# Editing a minibinder against LEPBI_I0950

The target is the putative regulatory protein LEPBI_I0950 from Leptospiraceae.

Target sequence: MSSFPVLNVGFSNVVFVSKILTILLADSAGAKRLRTEAKSENRLIDATCGRKTRSVLVLESGHILLSAIRPESLSKRLETGDNHIGEGEEESED

Starting binder, the first parent: DKNDNKYVDIKTKNKIFIKLLYYFLELLLKPELIKSPEELKKAYAEPEDKLYIVMNINKVKRLAKEQLKKGKMSKELYDLFIKELDEAQ

Predicted starting complex, target first:
Amino acid sequence: MSSFPVLNVGFSNVVFVSKILTILLADSAGAKRLRTEAKSENRLIDATCGRKTRSVLVLESGHILLSAIRPESLSKRLETGDNHIGEGEEESED
Amino acid sequence: DKNDNKYVDIKTKNKIFIKLLYYFLELLLKPELIKSPEELKKAYAEPEDKLYIVMNINKVKRLAKEQLKKGKMSKELYDLFIKELDEAQ
């Protein structure tokens, strides 16, 4: 019944939940490879606004989206529908 | 709840699953296999020792079945991938 659920991926950027296949830790070796390949093929969407990338989202379209929100926080947002969980993480420099 | 928008958190040290997952993602996301399939498999021959991933498991299963029907994924790899997905959940 959730017709248009969206996930906030930081800095007021949203993605339709139905378009997300997976969310990976940005520092995983496979995520780094997918990110590099997506950039070279113009399939990279950077939603970090220059902050530390914490999540790599694989979308059904073949695009790779970069978020400054941690995958654990995004997962909890997906589970609860509360897009404020982990709010402020995107501003952190660590 | 009837939709396939359910996500699960998977934490795993299963290198076979990690290899199959990244191979599947590369196979799915490349519009053309300009590079040979053997080169893609080599790129993921040495996966990290552990992985945390949030996954829409029902969509991944559906897309894997489509790759099998298209002949892009062998029956043997498909069956193993589905088995590993079920066990990781």

All structures and effects on binding described here are computed predictions, not measurements.

## Round 1: I53F/M55L

On the binder's second strand, I53 rests against target T22 and L24, and M55 against T22. Does I53F/M55L retain, exceed or fall short of the parent's binding?

Result: It exceeds it in the prediction and becomes the parent. F53 keeps the contact with target L24, while L55 only grazes L21 and T22. Binder L25 gains target T22 and L34, so the benefit may come from hydrophobic repacking nearby.

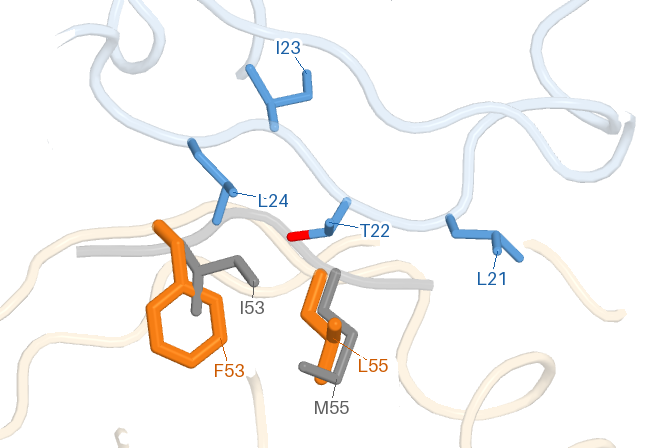
I53F/M55L near target L21 to L24, with old side chains gray, new ones orange and target residues blue. Throughout, dashed lines are the polar contacts of just the one model drawn; the discussion ignores those that don't recur across predictions.

## Round 2: E26Q/E48M/N56E

Binder E26 forms a salt bridge with target R33, E48 touches target S28 and A29, and N56 hydrogen-bonds to the target backbone at I20 and L21. Is the binder worse after E26Q/E48M/N56E?

Result: Yes, it is predicted to bind far worse, and the parent stays. No reliable complex emerges. Disturbing several polar contacts together may be responsible.

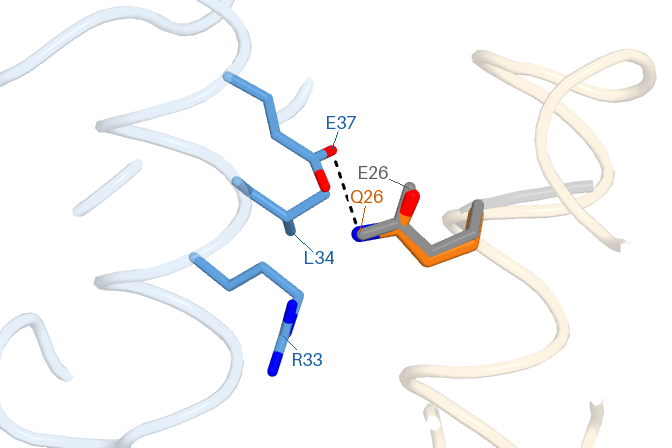
E26Q beside target R33, L34 and E37.

## Round 3: Y22G/E48N

Binder Y22 covers target A29 and G30, and E48 hydrogen-bonds to the backbone of A29. Would Y22G/E48N strengthen the grip?

Result: No, the modelled grip is far weaker, and the edits are dropped. The binder's placement becomes uncertain. Glycine removes a large ring and tends to destabilize helices, a plausible cause, though E48N may contribute.

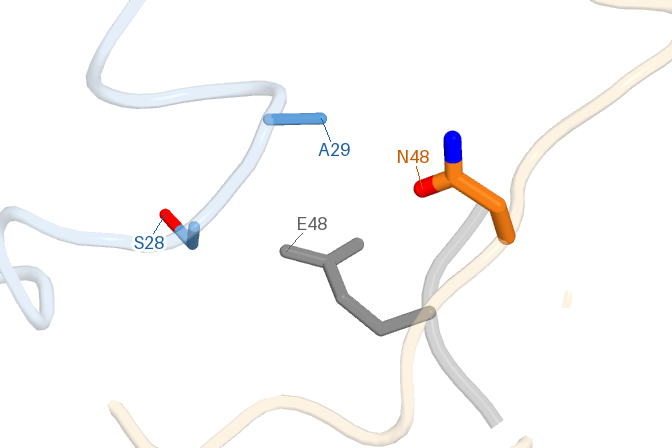
E48N beside target S28 and A29.

## Round 4: Y22L/L25H/E48I

Binder Y22 and E48 meet the target's S28 to G30 stretch, while binder L25 touches target T22 and L34. How does Y22L/L25H/E48I compare with the parent?

Result: Its predicted binding falls far short, so the parent stays. There is no dependable pose to inspect, but polar histidine may suit the hydrophobic patch around target L34 poorly.

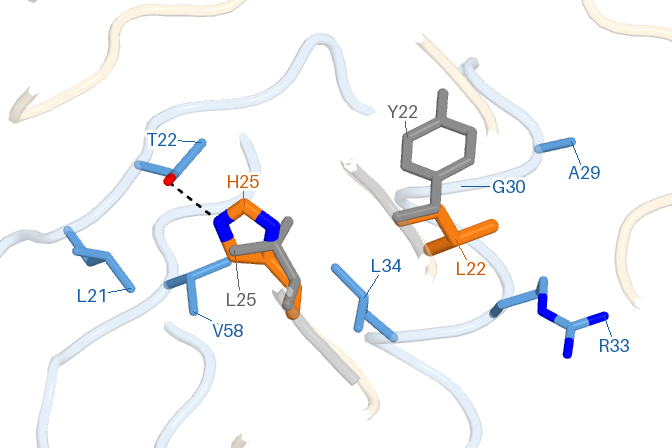
L25H and Y22L near target T22, G30, L34 and V58.

## Round 5: N5S/V54L/N56D

Binder N5 touches target S18. Binder V54 and N56 pair backbone to backbone with target I23 and L21, as neighboring strands do in a sheet. Does N5S/V54L/N56D make a worse binder?

Result: Yes, computed binding is far worse, and the edits are discarded. The binder finds no convincing position. The larger leucine might crowd the paired strands, but its effect is not isolated.

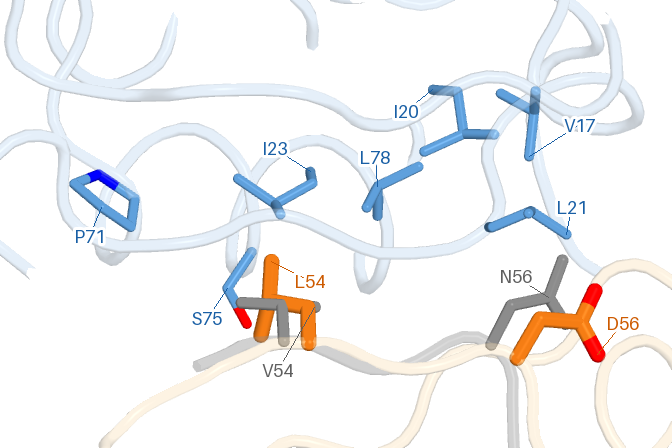
V54L and N56D near target I20, L21, I23 and S75.

## Round 6: Y22F/E32K

Binder Y22 lies against target A29 and G30 and hydrogen-bonds to the G30 backbone. Binder E32 has no lasting target contact. Would Y22F/E32K tighten the grip?

Result: Yes, predicted binding strengthens, and this becomes the parent. F22 gives up the hydrogen bond and sits against target L24, G30 and L34. A nonpolar ring plausibly suits those leucines, although E32K could help indirectly.

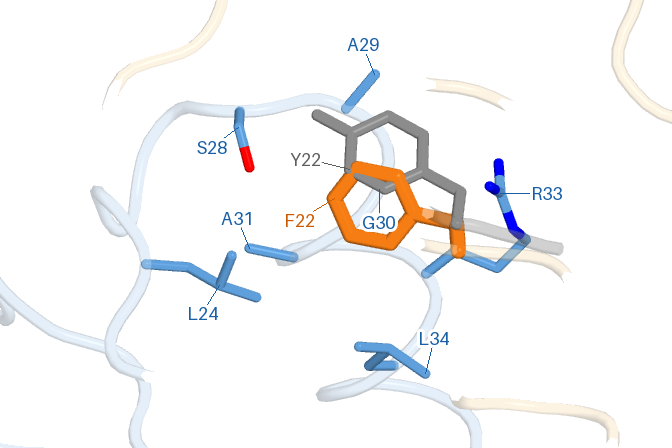
Y22F among target L24, A29, G30 and L34.

## Round 7: F22Y/E26R

Binder F22 touches target L24, G30 and L34. Binder E26 pairs with target R33 but lies near the negative E37. Does F22Y/E26R retain, exceed or fall short of the parent's binding?

Result: It is predicted to retain it, and the parent stays. Y22 hydrogen-bonds to target S28. R26 bridges to target E37 while approaching the positive R33, so one attraction and one repulsion seem to be traded for their opposites.

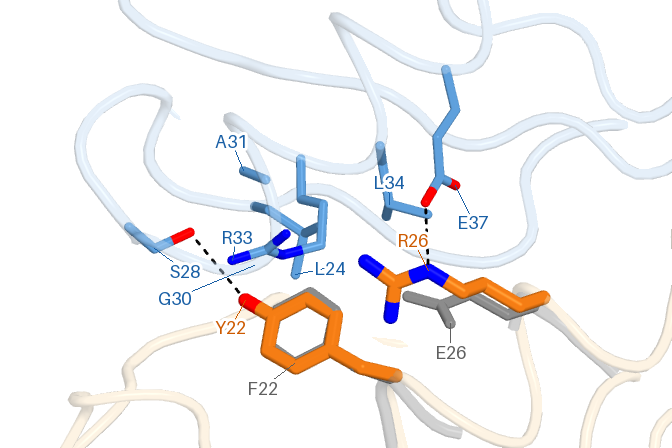
F22Y/E26R near target S28, R33, L34 and E37.

## Round 8: Y52A/N56V

Binder Y52 contacts target L25, P71 and E72, while N56 bonds to target I20 and L21. Is the binder worse after Y52A/N56V?

Result: Yes, far worse by prediction, and the parent is kept. No trustworthy arrangement appears. Losing the broad tyrosine ring while altering the strand's other end may loosen the whole pairing.

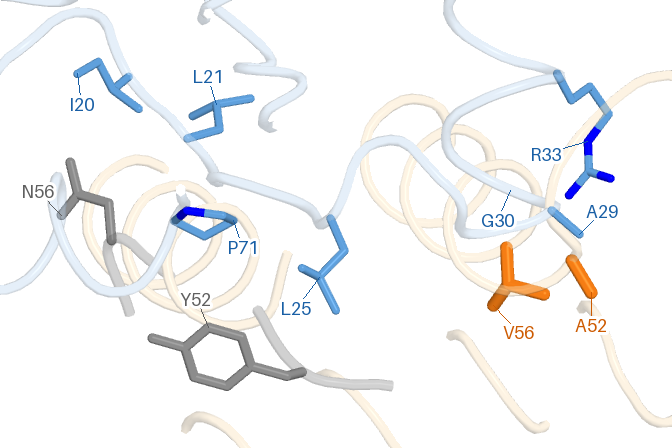
Y52A/N56V laid onto the parent's pose, near target I20, L21, L25 and P71.

## Round 9: E26K/L51H

Binder E26 makes its salt bridge to target R33, and L51 brushes target S28. Would E26K/L51H strengthen the hold?

Result: No, the predicted hold weakens greatly, and neither edit is kept. H51 settles against target S28, and binder E48 loses its packing with target A29. K26 touches target L34 and approaches R33 without the bridge to E37 that arginine makes, so its repulsion may go uncompensated.

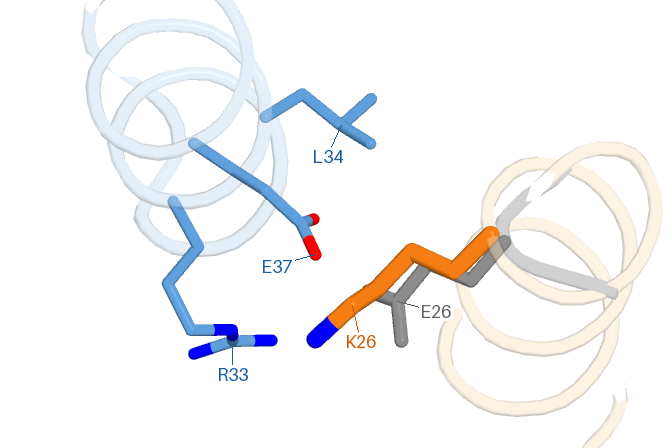
E26K beside target R33, L34 and E37.

## Round 10: D9P/K41E/N56D

Binder D9 hydrogen-bonds to target S75, and N56 to target I20 and L21. Binder K41 has no regular target partner. Where does D9P/K41E/N56D stand against the parent?

Result: It retains about the same modelled binding and is not adopted. P9 and D56 lose those hydrogen bonds, while binder L25 and L28 replace K59 and L63 against target L21. New packing may offset the losses. N56D is thus tolerated here, which points suspicion in round 5 toward its companions or the combination.

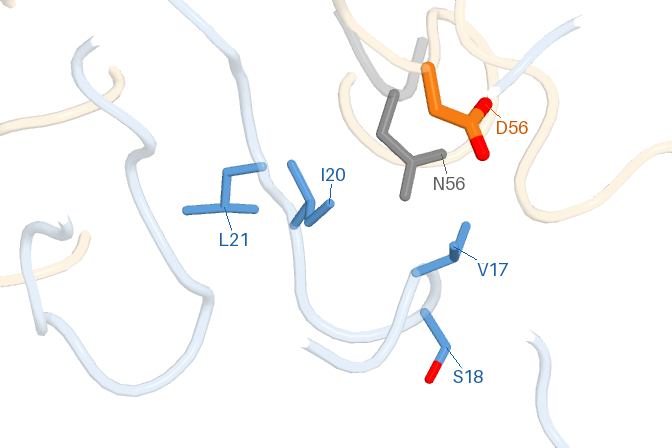
N56D near target V17, S18, I20 and L21.

## Round 11: K2Y/L51H

Binder K2 makes no consistent target contact, and L51 skims target S28. Does K2Y/L51H leave a worse binder?

Result: Yes, it is expected to bind worse, so the parent stays. H51 again meets target S28, and binder V54 loses a backbone hydrogen bond to target T22. Histidine may disturb the strand, though neither variant containing it tests it alone.

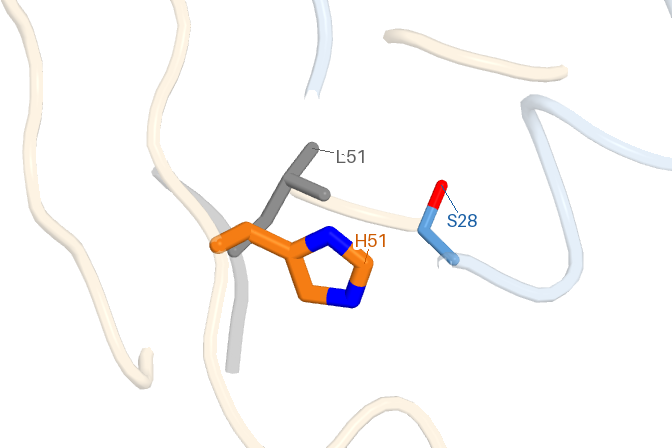
L51H beside target S28.

## Round 12: Y7F/P47M/L80I

Binder Y7 nestles among target V17, I20 and L78, hydrogen-bonding to the backbone of V17 and I20. Binder P47 and L80 have no stable target contacts. Would Y7F/P47M/L80I strengthen the grip?

Result: Yes, computed binding is stronger, and this is the new parent. F7 keeps the hydrophobic contacts without the hydrogen bonds, and M47 reaches target A29 and G30. Either the less polar ring or the added methionine contact could explain the gain. I80 still does not engage the target.

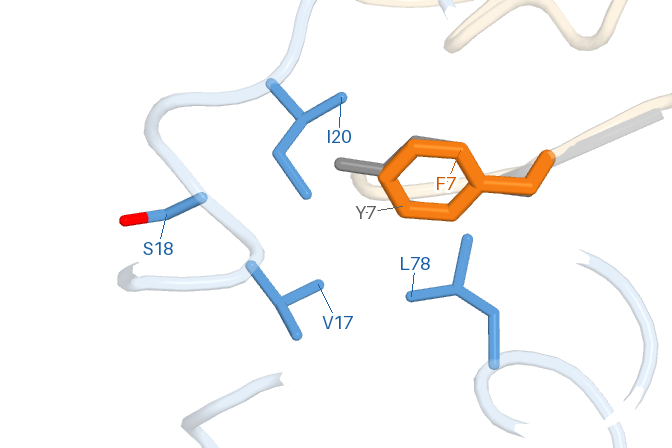
Y7F among target V17, S18, I20 and L78.

## Round 13: L29M/N56F

Binder L29 touches target G62, and N56 bonds to the target backbone at I20 and L21. Does L29M/N56F match, exceed or fall short of the parent?

Result: It falls far short in predicted binding and is set aside. Its docking is unresolved, but a bulky ring may not fit where the small asparagine sits.

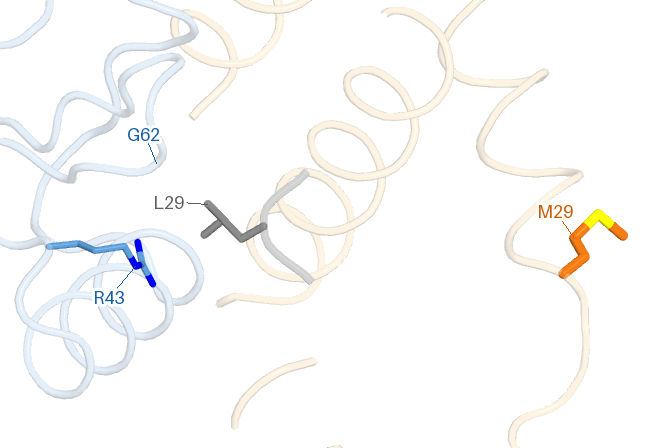
L29M laid onto the parent's pose, near target R43 and G62.

## Round 14: F7R/L21Y/K30H

Binder F7 lies against target V17, I20 and L78, binder L21 grazes target L24, and binder K30 bridges to target E37 and E41. Is the binder worse after F7R/L21Y/K30H?

Result: Yes, modelled binding is far worse, and the parent stands. No clear binding mode remains. Arginine brings charge to a hydrophobic patch and mostly neutral histidine is a poor salt-bridge partner, so either could be costly.

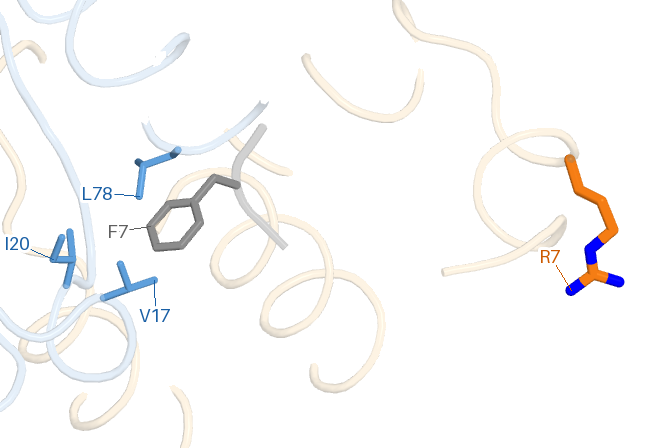
F7R laid onto the parent's pose, near target V17, I20 and L78.

## Round 15: N5V/D9T/Y44W

Binder N5 touches target V17, D9 hydrogen-bonds to target S75, and Y44 leans on target R33. Would N5V/D9T/Y44W firm up the grip?

Result: No, the predicted grip weakens, and the edits are dropped. V5 meets target S18, and T9 only brushes S75. W44 still touches target R33, but that arginine loses its packing with binder E26 and its salt bridge with binder E46. The larger ring may unsettle this network.

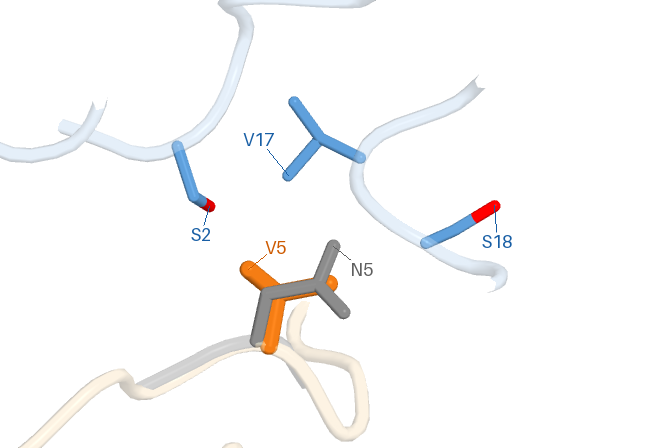
N5V near target S2, V17 and S18.

## Round 16: L29F/E48D

Binder L29 contacts target G62, while E48 touches target S28 and A29 and bonds to the A29 backbone. Does L29F/E48D retain, exceed or fall short of the parent's binding?

Result: It retains it in the prediction, and the parent stays. F29 spreads over target E60 to G62, and D48 adds a hydrogen bond to the target's G30 backbone. Losing the contacts of binder E46 with target R33 and binder M47 with target A29 may cancel these gains.

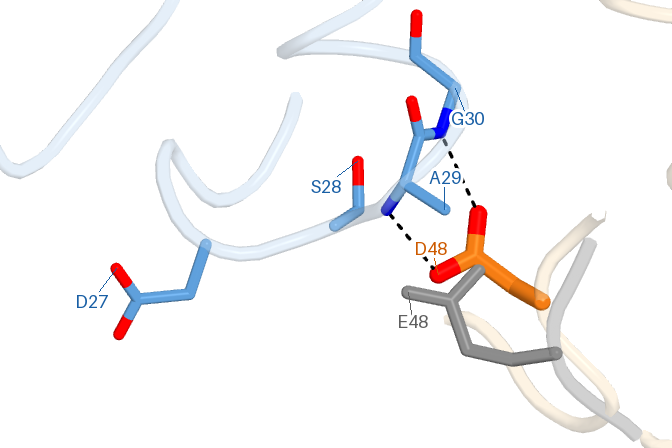
E48D beside target D27 to G30.

## Round 17: L25R/K30R

Binder L25 sits against target T22, L34 and V58, and K30 pairs with target E37 and E41. Is the binder worse after L25R/K30R?

Result: Yes, predicted binding is far worse, and the parent is kept. The binder shifts, neither arginine holds a target contact, and binder E26 loses its bridge to target R33. A charge in the hydrophobic site of binder L25 is the likelier cause.

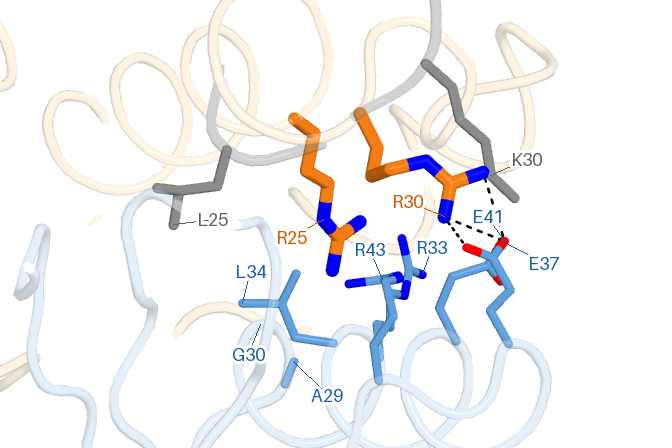
L25R/K30R near target R33, L34, E37 and E41.

## Round 18: F22Y/L55N

Binder F22 rests on target L24, G30 and L34, while L55 lightly contacts target L21 and T22. Would F22Y/L55N strengthen the grip?

Result: No, the computed grip is far weaker, and the parent stays. The complex is too uncertain to read. Tyrosine at binder position 22 is tolerated earlier, so suspicion falls on L55N, perhaps because the leucine supports the binder's own fold.

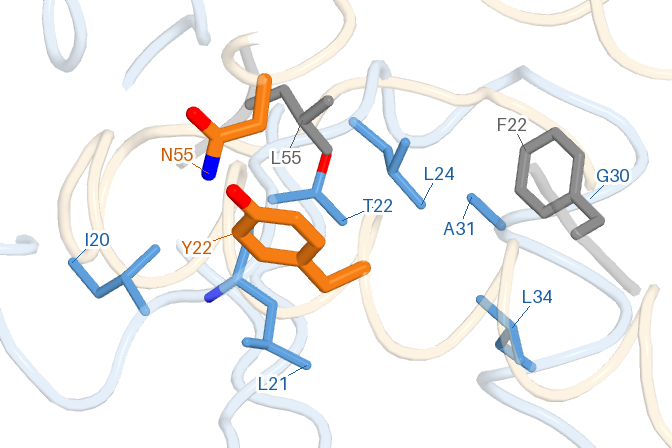
F22Y/L55N laid onto the parent's pose, near target L21, T22, L24 and L34.

## The final design and what this target wants

The best design comes from round 12. It carries Y7F/Y22F/E32K/P47M/I53F/M55L/L80I and is predicted to bind far better than the start.

Final sequence: DKNDNKFVDIKTKNKIFIKLLFYFLELLLKPKLIKSPEELKKAYAEMEDKLYFVLNINKVKRLAKEQLKKGKMSKELYDIFIKELDEAQ

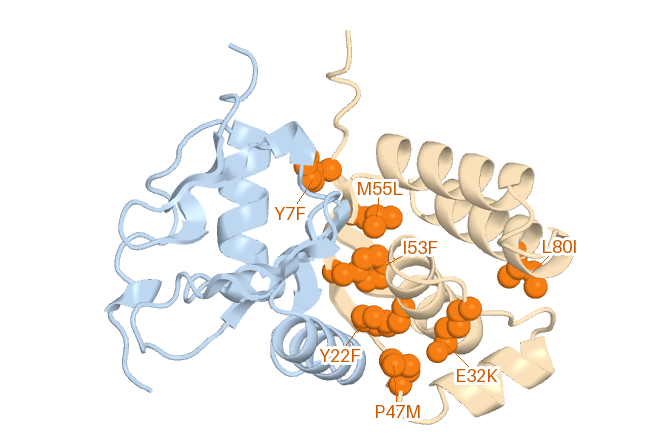
The whole final complex, with the target pale blue, the binder pale orange and side chains that differ from the start as orange spheres.

The predictions favor a binder strand paired with target L21 to I23, with rings at binder positions 52 and 53, valine at 54, a hydrophobic residue at 55 and a small polar one at 56. Around it, they favor nonpolar side chains: binder F7 against target V17, I20 and L78, binder F22 and L25 over the patch formed by target L24, L34 and V58, and binder M47 on target A29 and G30.

Among polar contacts, they favor binder E26 and E46 facing target R33, binder K30 facing target E37 and E41, and an acidic residue at binder position 48 by the target's A29 backbone. Arginine at binder position 26 is tolerated in a variant where it reaches target E37.

Because every round combines edits, these preferences are inferences. With that caution, the predictions argue against charged or polar replacements for binder F7, L25 and L55, removing the ring at 22 or 52, lysine at 26, histidine at 51, and longer or hydrophobic side chains at 56.